A helical surface that mixes exposed leucine, isoleucine and methionine with serines and acidic side chains poses an awkward problem: a binder has to cover the greasy parts without stripping water from polar groups and leaving them unpaired. That was the task for this nanobody against a CVNH domain-containing protein from Halomonadaceae. All structures and binding outcomes here are predictions, with no measurements behind them.

Target sequence: MKAIKVAANAAVLGTCLVSISVGAQQVPRFNVEAHCEQVASISGDSSNMLYNSCIDIEQTAYSGLKGQWSSLPANIQNHCRDVASVTGPGSYSLLESCVDMEVSAGNNRSEFSFD

Starting nanobody: EVQLVESGGGVVQPGGSLRLSCAASGFDVIDRVMYWYRQAAGIERELIASIFLDLLTMYVDSVKGRFTISRDNSENTMYLQMNSLRAEDTGLYYCAAMTSQREVRGTGKRFKYWGQGTLVTVSS

Co-folded model of the target and the binder:
Amino acid sequence: MKAIKVAANAAVLGTCLVSISVGAQQVPRFNVEAHCEQVASISGDSSNMLYNSCIDIEQTAYSGLKGQWSSLPANIQNHCRDVASVTGPGSYSLLESCVDMEVSAGNNRSEFSFD
Amino acid sequence: EVQLVESGGGVVQPGGSLRLSCAASGFDVIDRVMYWYRQAAGIERELIASIFLDLLTMYVDSVKGRFTISRDNSENTMYLQMNSLRAEDTGLYYCAAMTSQREVRGTGKRFKYWGQGTLVTVSS
């Protein structure tokens, strides 16, 4: 997946920017139960054990995101929301992994050289 | 109680392959988000791959298409298959596991368990 920086000129376009909410201090609301039902059904028959494990994993990821979300740069918030939602309902585990990777990349930005 | 033990590191030529293993004890690997991190000299540890359940995986761009994270729930082991290795892949590779929701409820703390690392050296 290509990492794309989005420069938000939000005031100009008028339509784009419900995803940059004024309340971006709160973690996005995903339909975790729908996500975990999809996960639990991957082998055909739904598994209660996989569903419960998925819920626990998502709950733990959500808890980790609550403490850091509002302090993230908006570009990371927007990019990782899109990444976490690409498969449908959204996953907090994907969101948290994306955030961790983007923050790490921001701390270790590559430099270009013509030498 | 909770232990993660990496293995499979070694010296390999550019273009070669290695498979790292992370044997877990004290918990079931299916119940947690599991990670591979890499640390090169002079750089902070970076997350390079994550997996939860059997299906949902994420990779940094620099390894995407070359590395594959997986796990075997019956062996309670996570793997990292590394193909097309490059000199810049040299580093200490750690596996990690996130605390469970049960642990968070009981202790109030959320953190990662870490292995000791396995060294991968890609050099001619």

Numbering runs sequentially along each chain and follows no antibody scheme. Each round edited the best nanobody so far, called the parent sequence. Residues are the binder's unless marked as the target's.

Round 1 made I30Y in CDR1, and the variant was predicted to bind about as avidly as the parent sequence. I30 only grazed target I57, whereas tyrosine rested against target L50. That new contact brought no clear benefit, so isoleucine stayed.

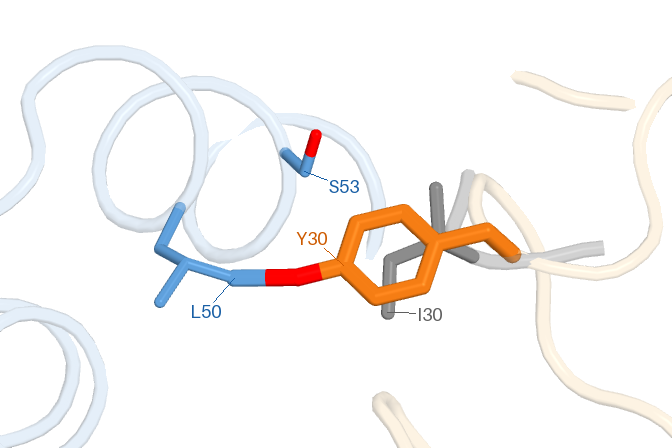
I30Y beside target L50 and S53, with the old side chain gray, the new one orange and target residues blue. The close-ups each come from a single predicted structure, whose polar contacts are dashed; only those that persist from model to model count as bonds in the text.

Round 2 set V33D/L53I against the parent sequence: weaker, by prediction. L53 in CDR2 had nestled against target V39, C54 and I57, while V33 in CDR1 brushed target I57 and S93. The variant could not be placed reliably. A charge beside a hydrophobic patch or a poorly fitting branched side chain could each have been responsible.

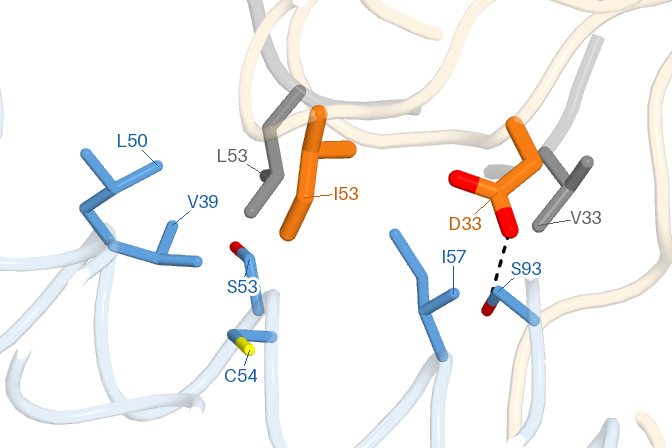
L53I and V33D with target V39, L50, S53, C54, I57 and S93.

The change in round 3 was L56N/R110Q, and the modelled hold on the target became far looser. L56 in CDR2 had only skimmed target H35. R110 in CDR3 had lain against target T60 and G64, hydrogen-bonded to that threonine's backbone and formed a salt bridge with target E96. No trustworthy pose emerged. Losing the arginine's charge and reach was a plausible cause, though this pair could not separate the two edits.

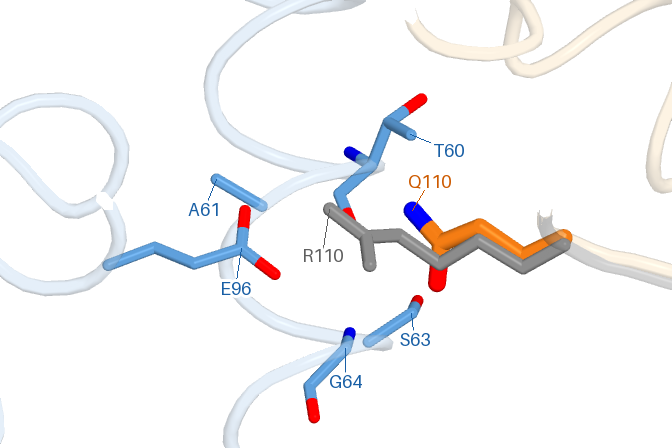
R110Q laid onto the earlier design's pose, with target T60, A61, S63, G64 and E96.

As a result of D31F/Q101P in round 4, predicted affinity decreased. D31 in CDR1 had hydrogen-bonded to target S53. Q101 in CDR3 had leaned on target D56 and Q59 and made backbone and side-chain hydrogen bonds to target T60. Proline lacks a backbone NH and constrains a loop, so it may have disrupted that arrangement, but the variant's pose was uncertain and neither edit was tested alone.

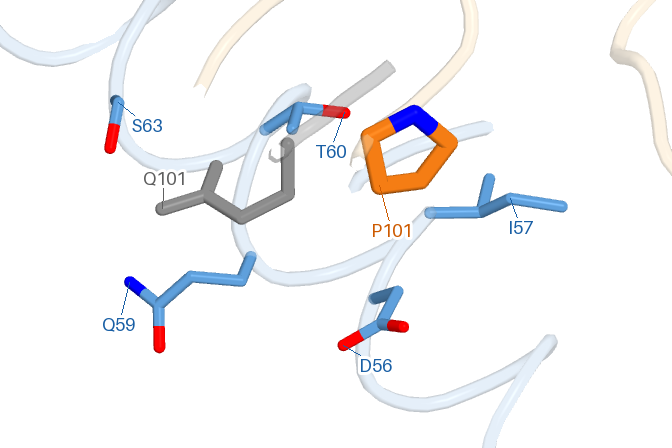
Q101P with target D56, I57, Q59, T60 and S63.

In round 5, variant M58W behaved in the model as a compromised binder. The flexible CDR2 methionine had fitted among target L94, S97, C98 and M101. Tryptophan gave no dependable pose, perhaps because its rigid rings could not follow the contour of that helix.

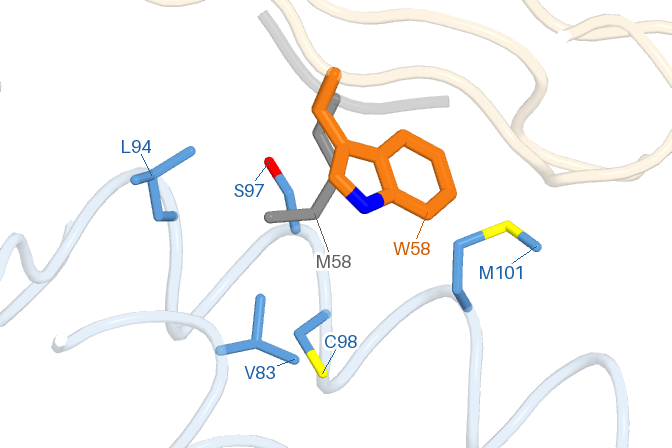
M58W with target V83, L94, S97, C98 and M101.

Round 6 tried S100D, which was predicted to weaken binding. This CDR3 serine had made only glancing contact with target T60, and the aspartate variant could not be placed with confidence. The contacts did not explain the loss, and the starting design remained the parent sequence.

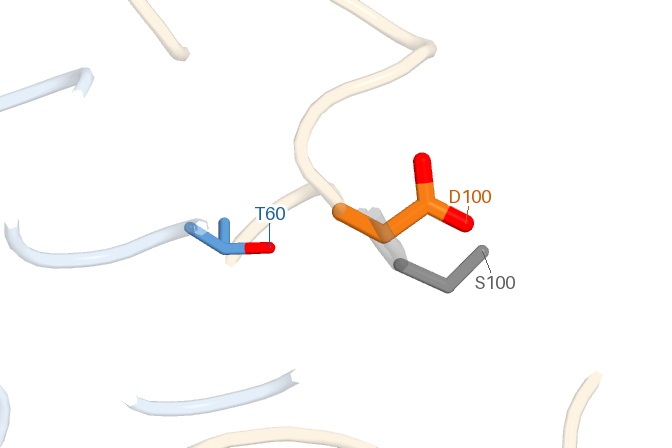
S100D beside target T60.

The round 7 binder, with D31Y/T99M, was predicted to bind more avidly than the parent sequence. Y31 traded the aspartate's hydrogen bond for packing against target M49 and S53, while position 99 in CDR3 just skirted target T60 before and after. Elsewhere, V33 and M98 settled onto target I57, and F52 left target S93 and L94 to take over target C54 from L53. An aromatic ring covering an exposed methionine offered a reasonable explanation, although T99M may also have contributed. Both edits were carried forward.

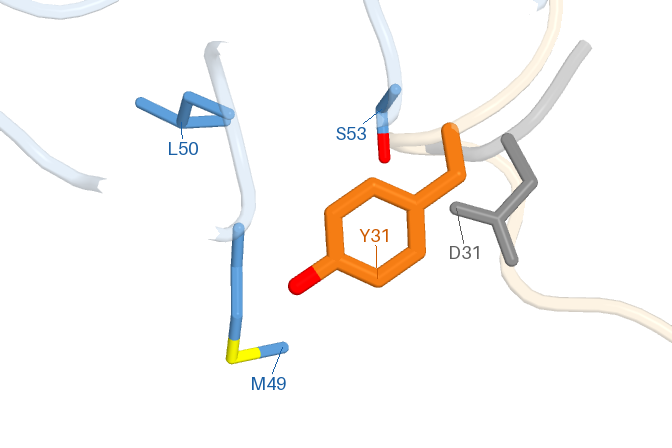
D31Y with target M49, L50 and S53.

Round 8 compared I30F with the new parent sequence: far stronger, as computed. Isoleucine had scarcely reached target L50, whereas phenylalanine packed against it. L53 also reached that leucine, Y35 gained a hydrogen bond to target E96, and framework Y37 met target D100, while F52 let go of target C54. Adjacent rings at 30 and 31 may have seated the whole binding face better. Tyrosine had reached the same leucine in round 1 without benefit, which could reflect either its hydroxyl or the absence of D31Y/T99M. I30F was kept.

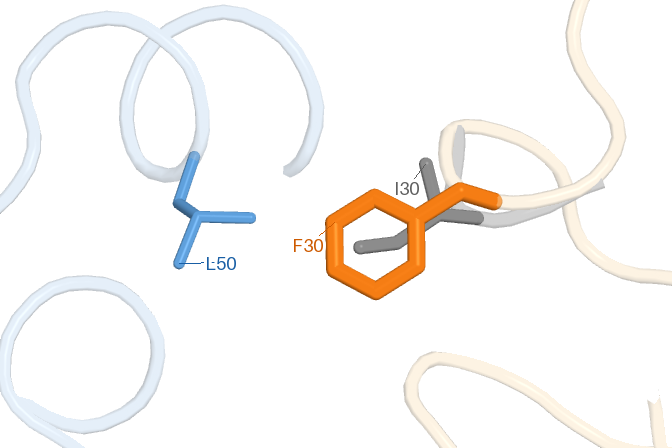
I30F beside target L50.

Round 9 changed the neighbouring position with Y31V, and the predicted grip was far looser. Y31 had by then spread across target M49, L50 and S53. The valine variant had no reliable pose. Valine is hydrophobic too, but was probably too short to cover that patch.

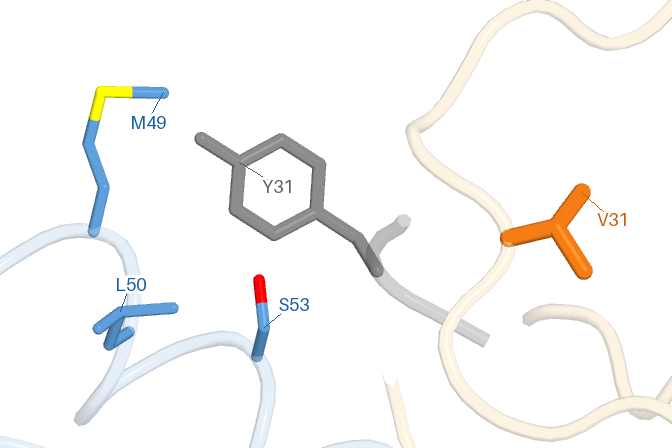
Y31V laid onto the earlier design's pose, with target M49, L50 and S53.

With Y31L/K112Y in round 10, computed affinity fell sharply. The pair removed both the ring lying over target M49, L50 and S53 and the salt bridge from K112 in CDR3 to target E96. No convincing complex was obtained, and either loss might have been enough.

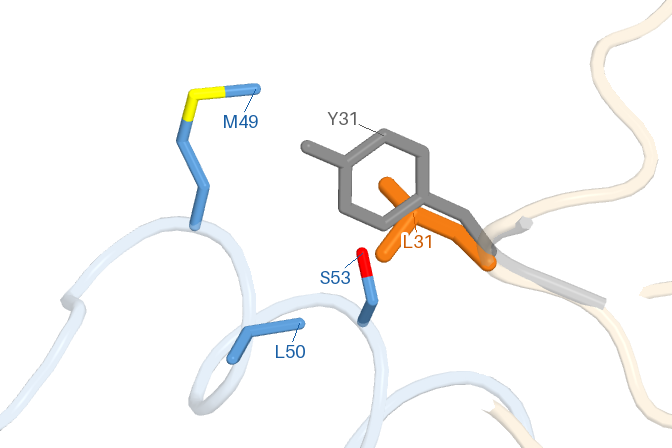
Y31L laid onto the earlier design's pose, with target M49, L50 and S53.

Variant R32W, in round 11, was modelled as a severely compromised binder. R32 in CDR1 had hardly touched target I57, and the variant's placement was unresolved, so direct contacts did not account for the drop. An effect on the shape of the loop carrying F30 and Y31 was one possibility.

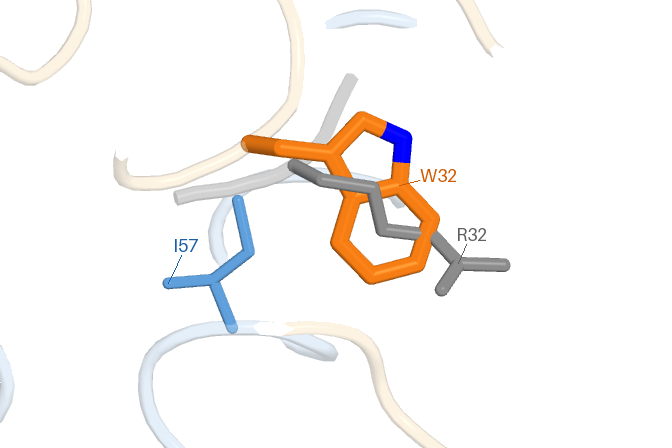
R32W beside target I57.

Round 12 introduced F30I/Q101A, which was predicted to weaken binding greatly. I30 still lay against target L50, but L53 lost its contact there, and F52 returned to target C54. A101 preserved the backbone hydrogen bonds to target D56 and T60, yet gave up glutamine's side-chain bond to target D56 and its packing on target D56 and Q59. Round 8 suggested that undoing F30 was costly in itself, so the alanine's share remained unclear.

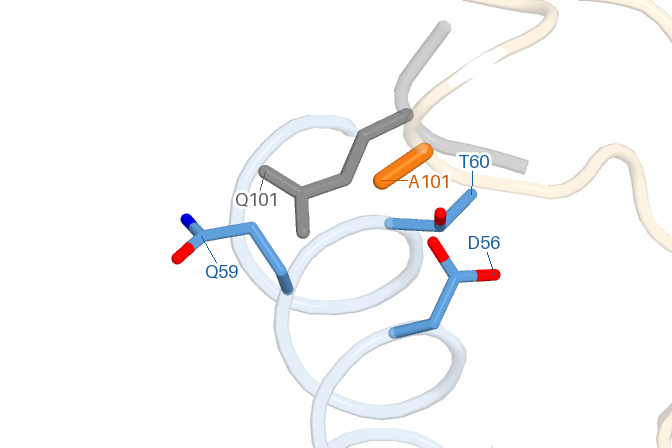
Q101A with target D56, Q59 and T60.

In round 13, the binder with Y35F was predicted to bind far less avidly than the parent sequence. The edit removed only the hydroxyl through which this CDR1 tyrosine had hydrogen-bonded to target E96, and the complex no longer had a well-defined pose. A likely reading was that a carboxylate at the interface needed a donor, which a bare ring could not supply.

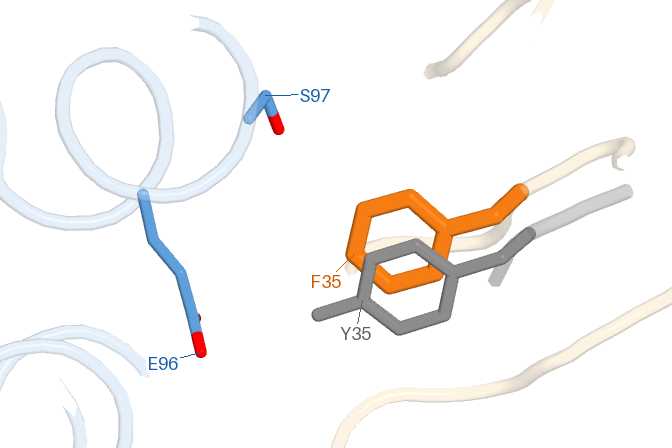
Y35F with target E96 and S97.

Round 14 weighed M58Y against the parent sequence: far weaker in the prediction. Tyrosine kept methionine's contacts with target S97, C98 and M101, but exchanged target L94 for target V83. Together with the tryptophan result, this suggested that the site suited an aliphatic chain directed toward target L94 better than a bulky ring.

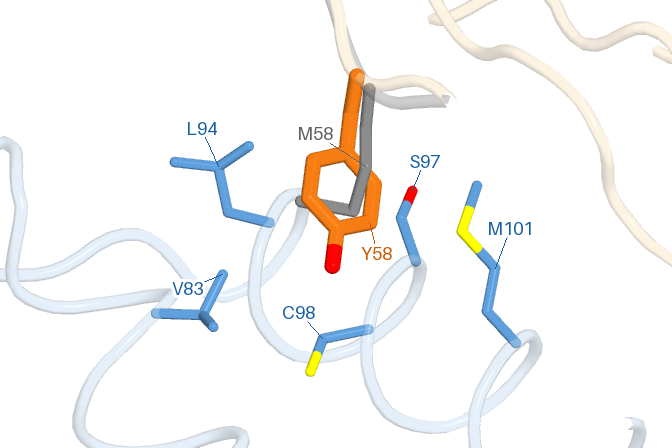
M58Y with target V83, L94, S97, C98 and M101.

The change in round 15 was L56N alone, and the computed hold became far tighter. Leucine had lightly touched target H35 and V39, and asparagine just as lightly touched target T87 and L94. The larger differences lay nearby: F52 moved from target I57 onto target S93, L94 and S97, and L55 released target I42. A small polar residue in place of a poorly buried leucine may have let CDR2 settle against the helix bearing target L94.

The edit was carried forward. It had also been part of round 3, which pointed toward R110Q as the liability there, although the parent sequence had changed in between.

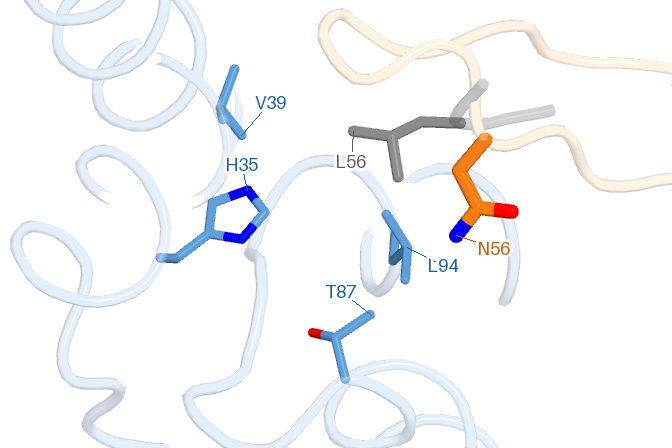
L56N with target H35, V39, T87 and L94.

After M58I in round 16, predicted affinity held about level. Isoleucine retained contact with target L94, S97 and M101 and lost target C98, while F111 in CDR3 picked up target T60. This fitted the idea that a moderately sized aliphatic side chain was sufficient here. With no clear gain, methionine stayed.

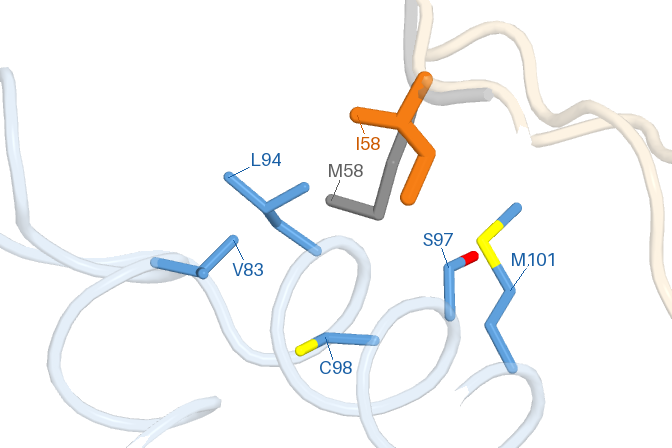
M58I with target V83, L94, S97, C98 and M101.

In round 17, variant S50T/K112P came out of the prediction as a badly compromised binder. T50 in CDR2 kept serine's hydrogen bond to target S97 and added packing there. P112 made no lasting contact, so the salt bridge to target E96 disappeared. Y35 also lost its hydrogen bond and packing with that glutamate, and Y37 its hydrogen bond to target D100. The pattern cast more suspicion on proline, which removed a charge and may have distorted CDR3, but neither edit was isolated and neither was kept.

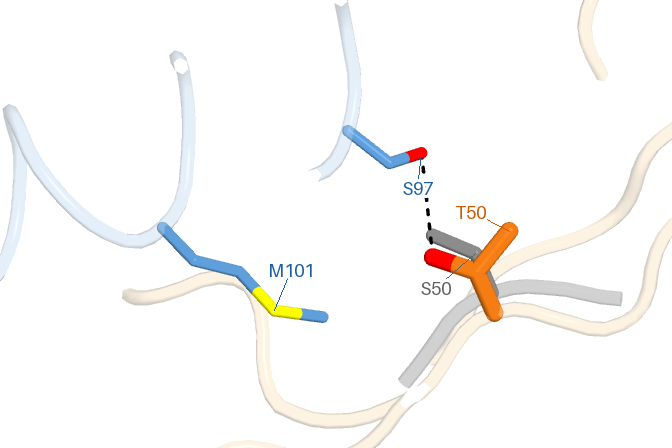
S50T with target S97 and M101.

The best design overall was the round 15 variant, carrying I30F/D31Y/L56N/T99M, and it was predicted to bind far better than the start.

Final nanobody: EVQLVESGGGVVQPGGSLRLSCAASGFDVFYRVMYWYRQAAGIERELIASIFLDLNTMYVDSVKGRFTISRDNSENTMYLQMNSLRAEDTGLYYCAAMMSQREVRGTGKRFKYWGQGTLVTVSS

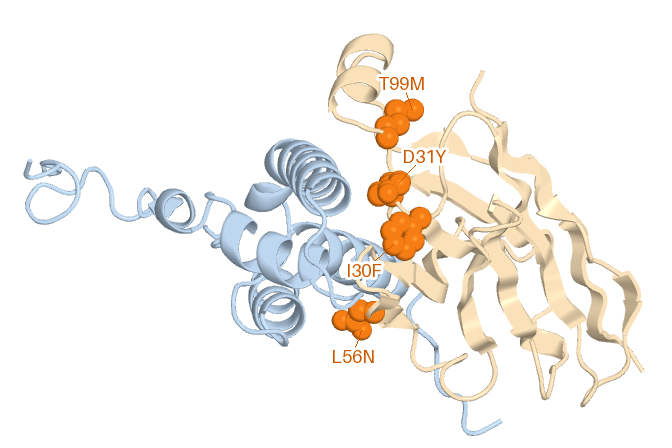
The whole final complex, with the target pale blue, the binder pale orange and the side chains that differ from the start as orange spheres.

For this target, the predictions favored aromatic residues at binder positions 30 and 31, specifically phenylalanine and tyrosine, over target M49, L50 and S53. Beside them, the aliphatic V33, L53 and M98 covered target I57. A second hydrophobic patch, around target L94 and M101, was served by L47, F52, V60 and either methionine or isoleucine at 58. At the loosely engaged position 56, asparagine was preferred to leucine.

The favored design also gave the target's polar groups partners. The Y35 hydroxyl and the positive charge of K112 met target E96, Y37 bonded to target D100, S50 to target S97, and Q101 to target D56 and T60.

The predictions argued against large rings at 58 or 32, valine at 31, aspartate at 100 and removal of the Y35 hydroxyl. On the less certain evidence of paired edits, they also disfavored a charge at 33, proline at 101 or 112, and loss of the basic residues at 110 and 112.